# Mutating a minibinder against macrophage migration inhibitory factor

The target is macrophage migration inhibitory factor (MIF) from Eubacteriales, and the binder is a 75-residue minibinder.

Target sequence: MPFVHLSTTKAIAPKEKAELADEIAKLVSTMPGKPYERTMVRIEAECEIYRAGEPAECAYFQTHFRKPVPMELQKAYIEKMYALFHDKLGLKTQQIYMSMIGLDTWGSRGTLSE

Starting binder sequence: GFKTPESREAAAHFRELLRQVREFYLAGEISEEEMEVYFRGMLGLQGDFFSPEEKAELRRRFEAMRREARREKNQ

Predicted starting complex, target first:
């Protein structure tokens, strides 16, 4: 089950959070083996984020996934995510940070898979 | 071979993507069935740069890589 966690200083209305979560899950599904139906999305808005000790206007997102994905497919996904957050949050590329986190194990349905 | 500059560049990217898929398989991280899923995903990303004949060549290269990787894994 892929998991995306978005943290941003920006305000996002509840309806817009739902729409954004749907679009994020659709973009995750552009990576093979990462289906929309199995993607969990968490959105935290109005976060306090500091860079070099100063308040920053920014976003940070993590994509957690278990099985590896070729780098070119990951890059294509990331480009689309950057475009989405620029369009929806008004943030420039240099205000958006991210990580791709490959996991060795994943727990679901009461069991752990390798 | 690949006839346009665009298709030649895409083919180079495709080769690197297939190299990574082979490595994932040999490391035991994906199955042969999953290799097929990644191959199709790569075509979805880059397939518009290729003629039907060029896609057939990419399929032949993928199948050759798959067979070779299977032999290597079974050693």
């Amino acid at each position: 089950m892929p998991f995306v966690h978005l943290s941003t200083t920006k305000a996002i209305a509840p309806k817009e959070k739902a729409e954004l979560a749907d679009e994020i899950a659709k973009l995750v599904s552009t990576m093979p083996g990462k289906p929309y139906e199995r993607t969990m999305v968490r959105i935290e808005a109005e976060c306090e984020i500091y860079r070099a000790g100063e308040p920053a206007e920014c976003a940070y997102f993590q994509t957690h996934f278990r099985k590896p994905v070729p780098m070119e497919l990951q890059k294509a996904y990331i480009e689309k995510m950057y475009a989405l957050f620029h369009d929806k949050l008004g943030l420039k590329t240099q205000q958006i940070y991210m990580s791709m986190i490959g996991l060795d194990t994943w727990g679901s349905r009461g069991t752990l898979s390798e | 071979g690949f006839k346009t500059p665009e298709s030649r560049e895409a083919a180079a990217h495709f080769r690197e993507l297939l190299r990574q898929v082979r490595e994932f398989y040999l490391a035991g991280e994906i199955s042969e069935e999953e290799m097929e899923v990644y191959f199709r995903g790569m075509l979805g990303l880059q397939g518009d740069f290729f003629s039907p004949e060029e896609k057939a060549e990419l399929r032949r290269r993928f199948e050759a890589m798959r067979r070779e990787a299977r032999r290597e894994k079974n050693q």

The site on MIF consists of the loop residues Pro32, Lys67, Pro68, Val69 and Pro70, together with the helical residues Met71, Glu72, Leu73 and Ala76. It is mostly nonpolar, and the binder meets it with two helices and the loop between them. All structures and binding effects here are computed, not measured.

Each variant is made from the running best, initially the starting design, and compared with it.

## Helix 2 against Ala76 and the prolines of MIF

Q: Tighter or looser binding after L45F?

A: Looser, by prediction. Leu45, on the binder's helix 2, rests against the target's Ala76. With phenylalanine there, the binder has no reliable placement, so its new contacts are unknown. A rigid ring may be too bulky for the space that leucine fills. Leu45 stays.

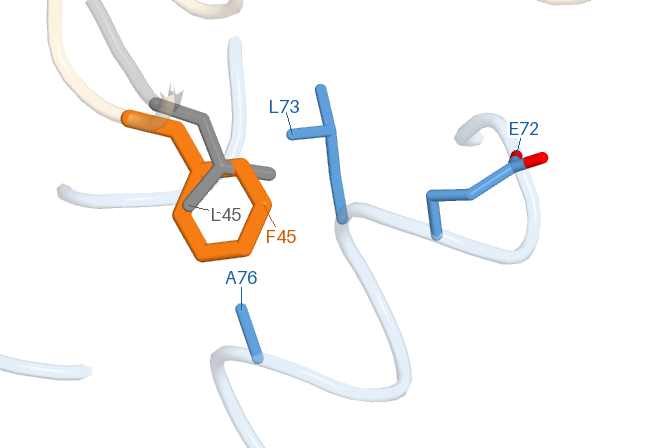
L45F beside the target's Glu72, Leu73 and Ala76, with the old side chain in gray, the new one in orange and target residues in blue. The close-ups each come from a single predicted structure, whose polar contacts are dashed; only those that persist from model to model count as bonds in the text.

Q: How does the V37K variant stack up against the running best on binding?

A: Behind it in predicted binding, so it is dropped. The binder's Val37 makes a nonpolar contact with the target's Pro32, while the variant yields no trustworthy complex. A long, positive side chain may be unwelcome near the target's Lys34 and Lys67.

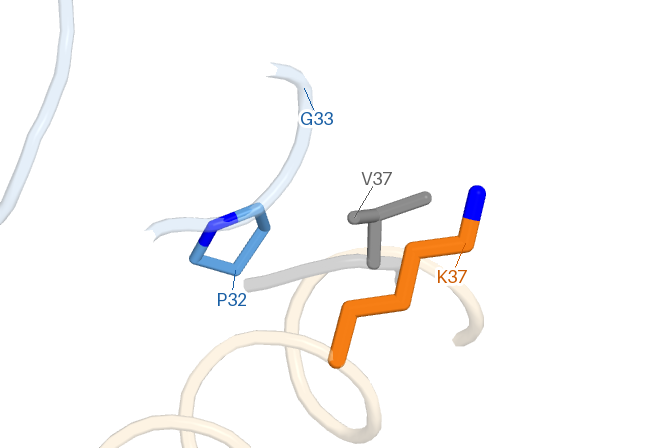
V37K with the target's Pro32 and Gly33.

Q: Is it true that Y38I would leave binding to the target unaffected?

A: No, binding is expected to drop. The binder's Tyr38 lies against the target's Pro32 and Pro70 and hydrogen-bonds to the backbone of Pro68. How the variant sits is uncertain, but the shorter, beta-branched isoleucine may be unable to reach both prolines. The starting design remains the running best.

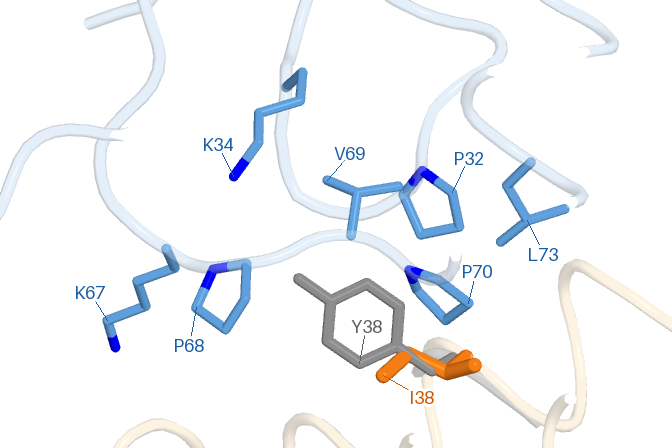
Y38I laid onto the earlier design's pose, near the target's Pro32, Pro68 and Pro70.

## Glu72 and the proline-rich loop of MIF

Q: Does binding survive H13R intact?

A: Yes, and it is predicted to improve. His13, on the binder's helix 1, contacts the target's Glu72, and arginine keeps that partner. Its more dependable positive charge plausibly suits the acidic glutamate, although no salt bridge is seen. H13R is carried forward.

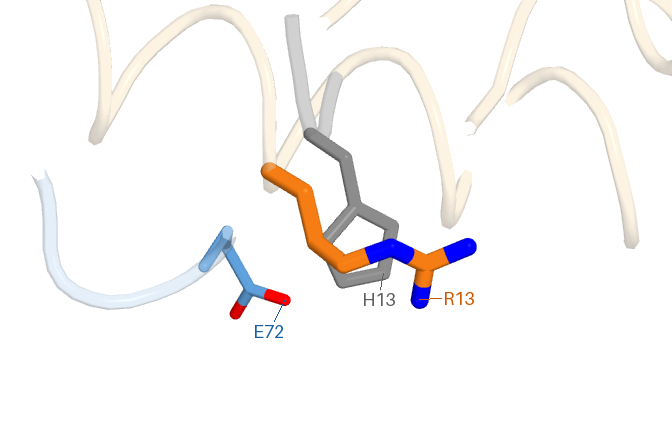
H13R next to the target's Glu72.

Q: Is the variant with E29R and Y38W a stronger binder than the running best?

A: No, it is computed to be far weaker and is set aside. Glu29, in the binder's loop, touches the target's Pro68, whose backbone also accepts the hydrogen bond from the binder's Tyr38. No dependable arrangement emerges for the variant. Tryptophan may crowd the prolines, or arginine may be repelled by the target's Lys67, but the two effects cannot be separated.

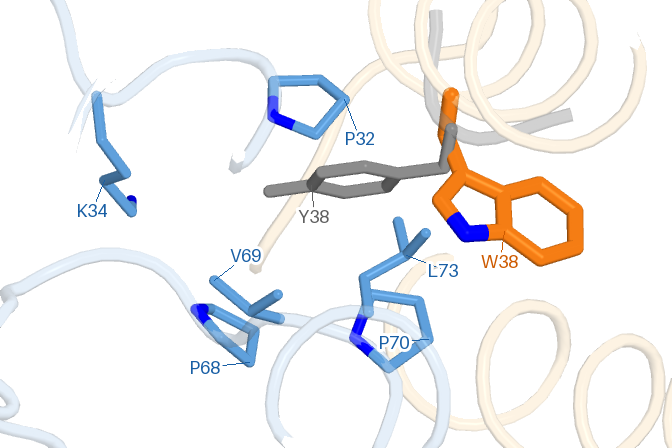
Y38W overlaid on the earlier design's pose, with the target's Pro32, Pro68 and Pro70.

Q: Would ordering F24I with L45I give me a better binder than I have now?

A: No, the prediction is a worse binder. The binder's Phe24 covers the target's Pro68, Val69 and Pro70, and its Leu45 meets the target's Ala76. The variant's contacts cannot be read with confidence. Isoleucine offers less surface than phenylalanine and suits a helix less well than leucine, so either mutation could contribute. Neither is kept.

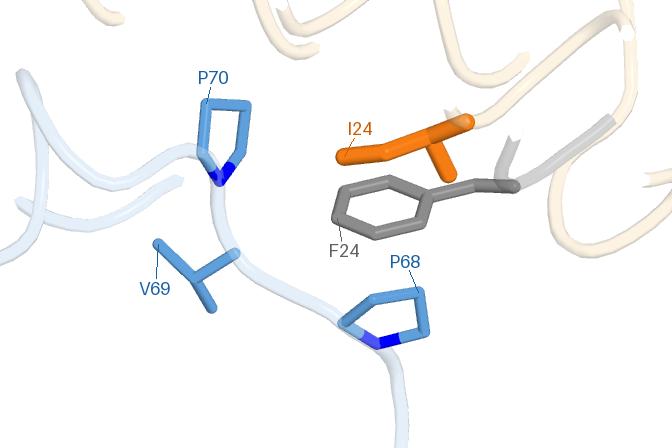
F24I against the target's Pro68, Val69 and Pro70.

Q: Tighter or looser binding after F24Q?

A: Much looser, as modelled. This mutation alone replaces the ring lying across the target's Pro68, Val69 and Pro70, and it leaves the binder without a convincing position. Aromatic faces stack well on proline rings, and a flexible, polar glutamine is probably a poor substitute. The binder keeps Phe24.

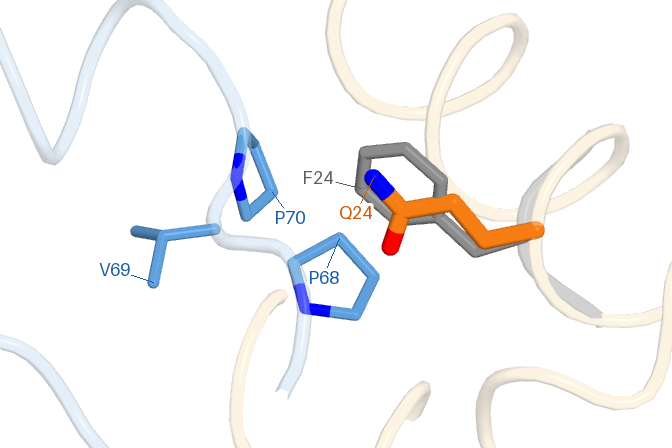
F24Q placed on the earlier design's pose, beside the target's Pro68, Val69 and Pro70.

## The binder's helices across Pro32, Pro70 and Leu73 of MIF

Q: How does the V37D variant stack up against the running best on binding?

A: Roughly level in the prediction, and it is not adopted. Aspartate only grazes the target's Pro32, where valine sits snugly, while the binder's Tyr38 gains a contact with the target's Leu73. Close packing at position 37 therefore seems dispensable, and the contrast with lysine suggests that charge or length matters more.

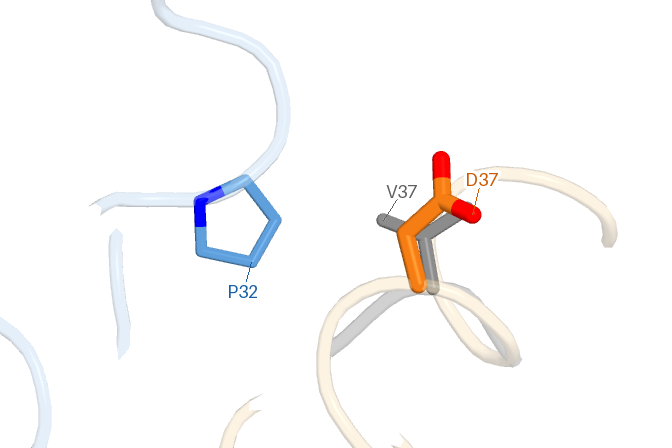
V37D near the target's Pro32.

Q: Is it true that M42R with L45Y would leave binding unaffected?

A: No, predicted binding falls steeply, and the pair is discarded. In the running best, Met42 leans on the target's Glu72 and Leu45 on its Ala76. Arginine might seem a match for that glutamate, yet the variant has no clear binding mode. Tyrosine may be too bulky, as phenylalanine seems to be at position 45, though arginine could share the blame.

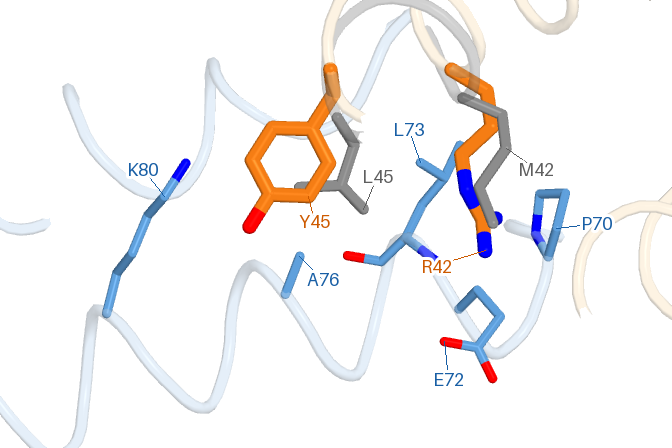
M42R and L45Y laid onto the earlier design's pose, with the target's Glu72, Leu73, Ala76 and Lys80.

Q: Does binding survive F24M and Y38F intact?

A: No, it is expected to weaken greatly, so neither is retained. The binder gives up both the ring that covers the target's Pro68 to Pro70 and the hydroxyl that bonds to the Pro68 backbone, and its placement becomes doubtful. The F24Q result makes the missing ring a reasonable suspect, but this pair does not isolate it.

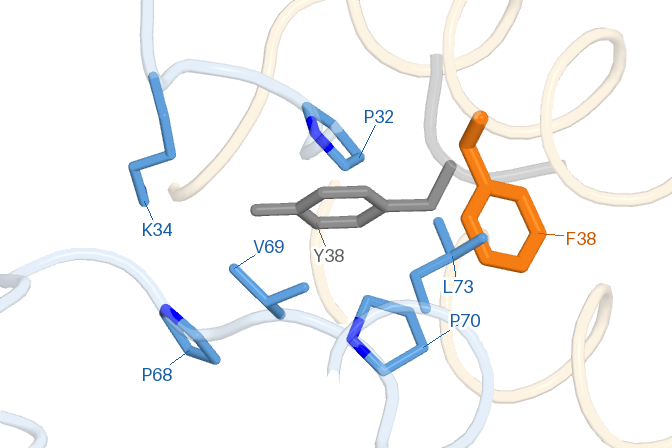
Y38F among the target's Pro32, Pro68, Pro70 and Leu73.

Q: Is the variant with Q20E and Y38M a stronger binder than the running best?

A: Yes, it is predicted to be stronger. The binder's Glu20, like the glutamine before it, touches the target's Pro70 and hydrogen-bonds to the backbone of Met71. The binder's Met38 still reaches the target's Pro32 and Pro70 but loses the bond to Pro68, so that bond is not essential here. A carboxylate may accept a backbone hydrogen bond more strongly, and flexible methionine may mold itself to the prolines. Neither can be credited alone, and both are carried forward.

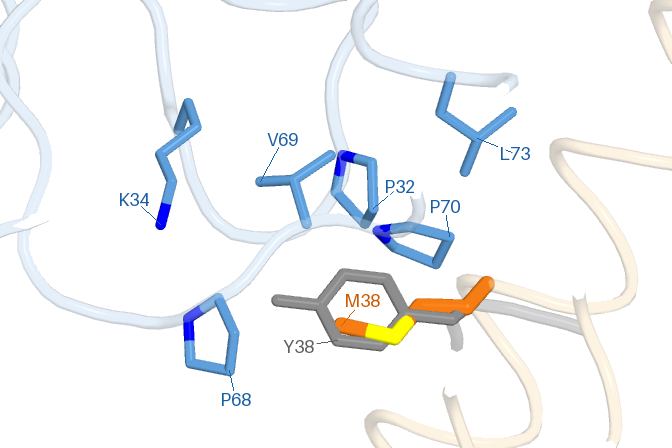
Y38M with the target's Pro32, Pro68, Pro70 and Leu73.

Q: Would ordering G41A give me a better binder than I have now?

A: Yes, a better binder by computation. The binder's Gly41 hardly reaches the target's Leu73, whereas alanine sets a methyl group against it. The binder's Val37 meanwhile loses its packing against the target's Pro32. Alanine probably fills a small nonpolar gap and may also steady helix 2. G41A joins the running best.

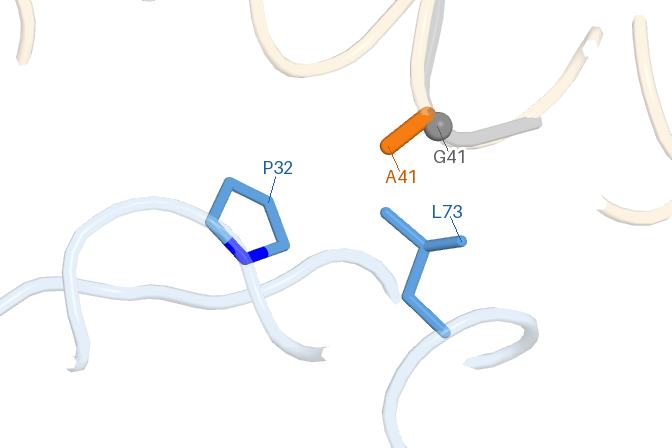
G41A with the target's Pro32 and Leu73.

Q: Tighter or looser binding after M42F?

A: Neither, really, as predicted binding is about the same. The binder's Met42 rests on the target's Glu72, while phenylalanine only brushes Leu73. Elsewhere, the binder's Val37 regains the target's Pro32, and its Leu45 picks up the target's Leu73. These shifts may cancel out. Met42 stays.

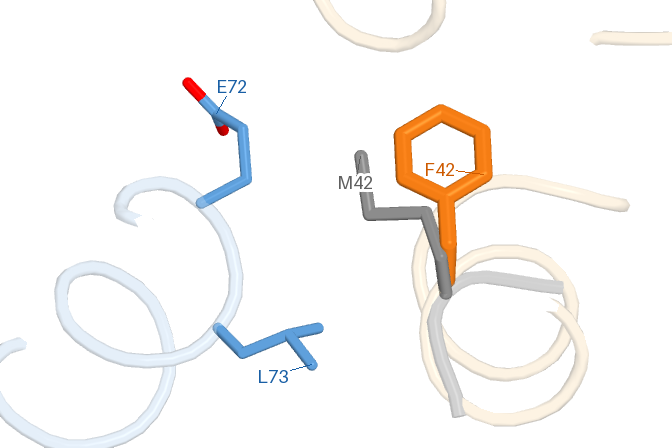
M42F beside the target's Glu72 and Leu73.

## Along helices 1 and 2 of the binder

Q: How does the variant with L17I and L45P stack up against the running best?

A: Far behind it in modelled binding, so it is dropped. The binder's Ile17 touches the target's Pro70, Glu72 and Leu73, where leucine touches only Pro70. On helix 2, however, Pro45 has no lasting contact in place of the one with the target's Ala76, and Ala41 and Met42 lose the target's Leu73 and Glu72, respectively. Proline lacks the backbone NH used in helical hydrogen bonds and may distort this stretch, although neither mutation is tested alone.

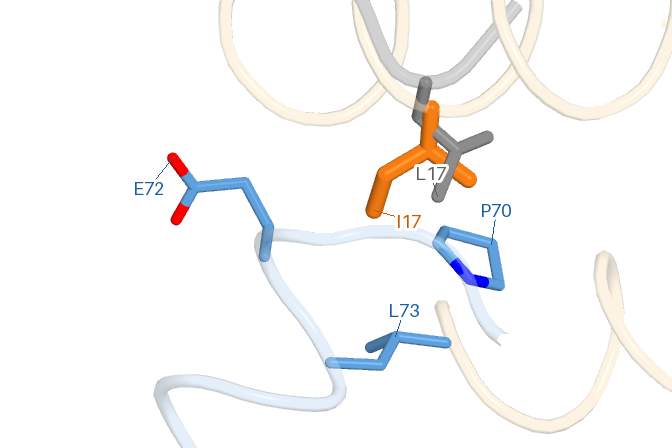
L17I near the target's Pro70, Glu72 and Leu73.

Q: Is it true that E20F with E34Q would leave binding unaffected?

A: No, computed binding drops sharply, and both glutamates stay. The binder's Glu20 hydrogen-bonds to the target's Met71 backbone, and its Glu34 forms a salt bridge with the target's Lys67. The variant gives no reliable structure of the complex, but a phenylalanine side chain cannot make that hydrogen bond, and neutral glutamine cannot form a salt bridge. Either loss could matter.

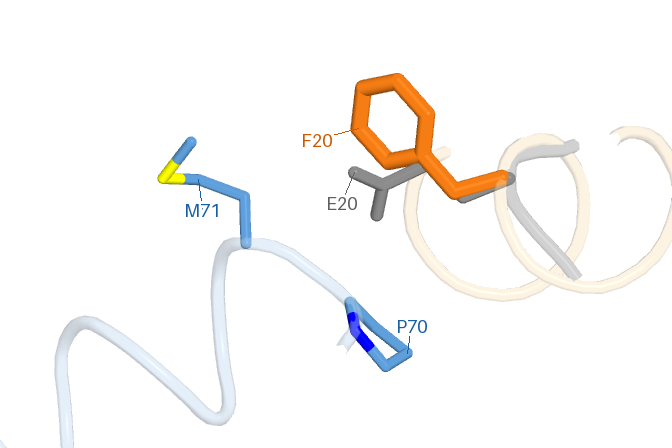
E20F superimposed on the earlier design's pose, with the target's Pro70 and Met71.

Q: Does binding survive V37P and D48E intact?

A: Yes, and predicted binding improves, so both are kept. Binder position 37 only skims the target's Pro32 before and after, and position 48 has no persistent target contact either way. Elsewhere, the binder's Glu34 gains packing against the target's Lys67, and its Met42 against the target's Leu73. The mutated residues' own contacts do not explain the gain. Helix 2 may shift subtly, with proline easier to accommodate nearer its start.

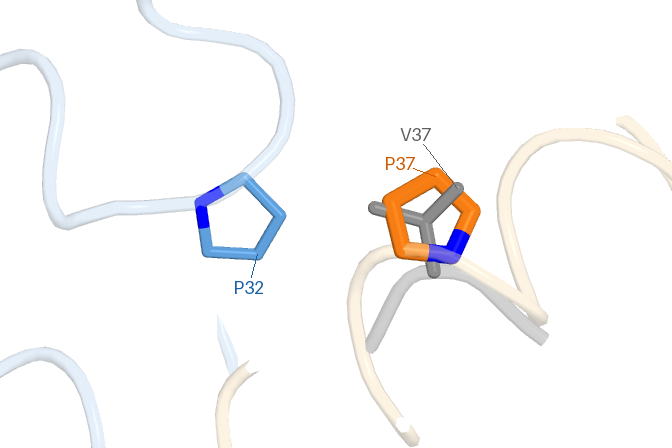
V37P beside the target's Pro32.

## The whole interface

The overall best design carries H13R, Q20E, V37P, Y38M, G41A and D48E. It is predicted to bind far better than the starting design, and its interface is modelled with confidence.

Final binder sequence: GFKTPESREAAARFRELLREVREFYLAGEISEEEMEPMFRAMLGLQGEFFSPEEKAELRRRFEAMRREARREKNQ

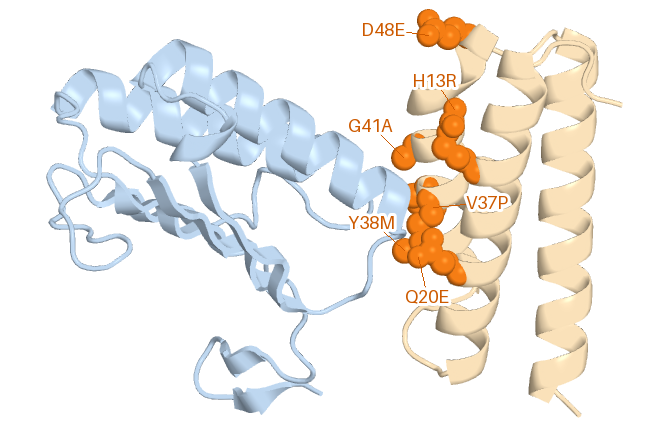
The final complex, with the target in pale blue, the binder in pale orange and the side chains that differ from the start as orange spheres.

The predictions favor a binder that covers MIF's prolines with well-fitted nonpolar side chains. That means an aromatic Phe24 over the target's Pro68 to Pro70, flanked by the binder's Leu17, Glu29 and Ile30, and a residue at 38, such as methionine or tyrosine, that spans the target's Pro32 and Pro70. Against the target's Leu73 and Ala76, they favor a small alanine at 41, methionine or phenylalanine at 42, and leucine at 45.

Around this core, the favored design places arginine at 13 by the target's Glu72, a hydrogen-bond acceptor at 20 for the Met71 backbone, and glutamate at 34 opposite Lys67. Q20E with Y38M, and V37P with D48E, are supported only as pairs.

Single mutations argue against glutamine at 24, lysine at 37, isoleucine at 38 and phenylalanine at 45. With less certainty, paired mutations also warn against other nonaromatic residues at 24, proline or tyrosine at 45, and giving up the polar interactions at 20 and 34 together.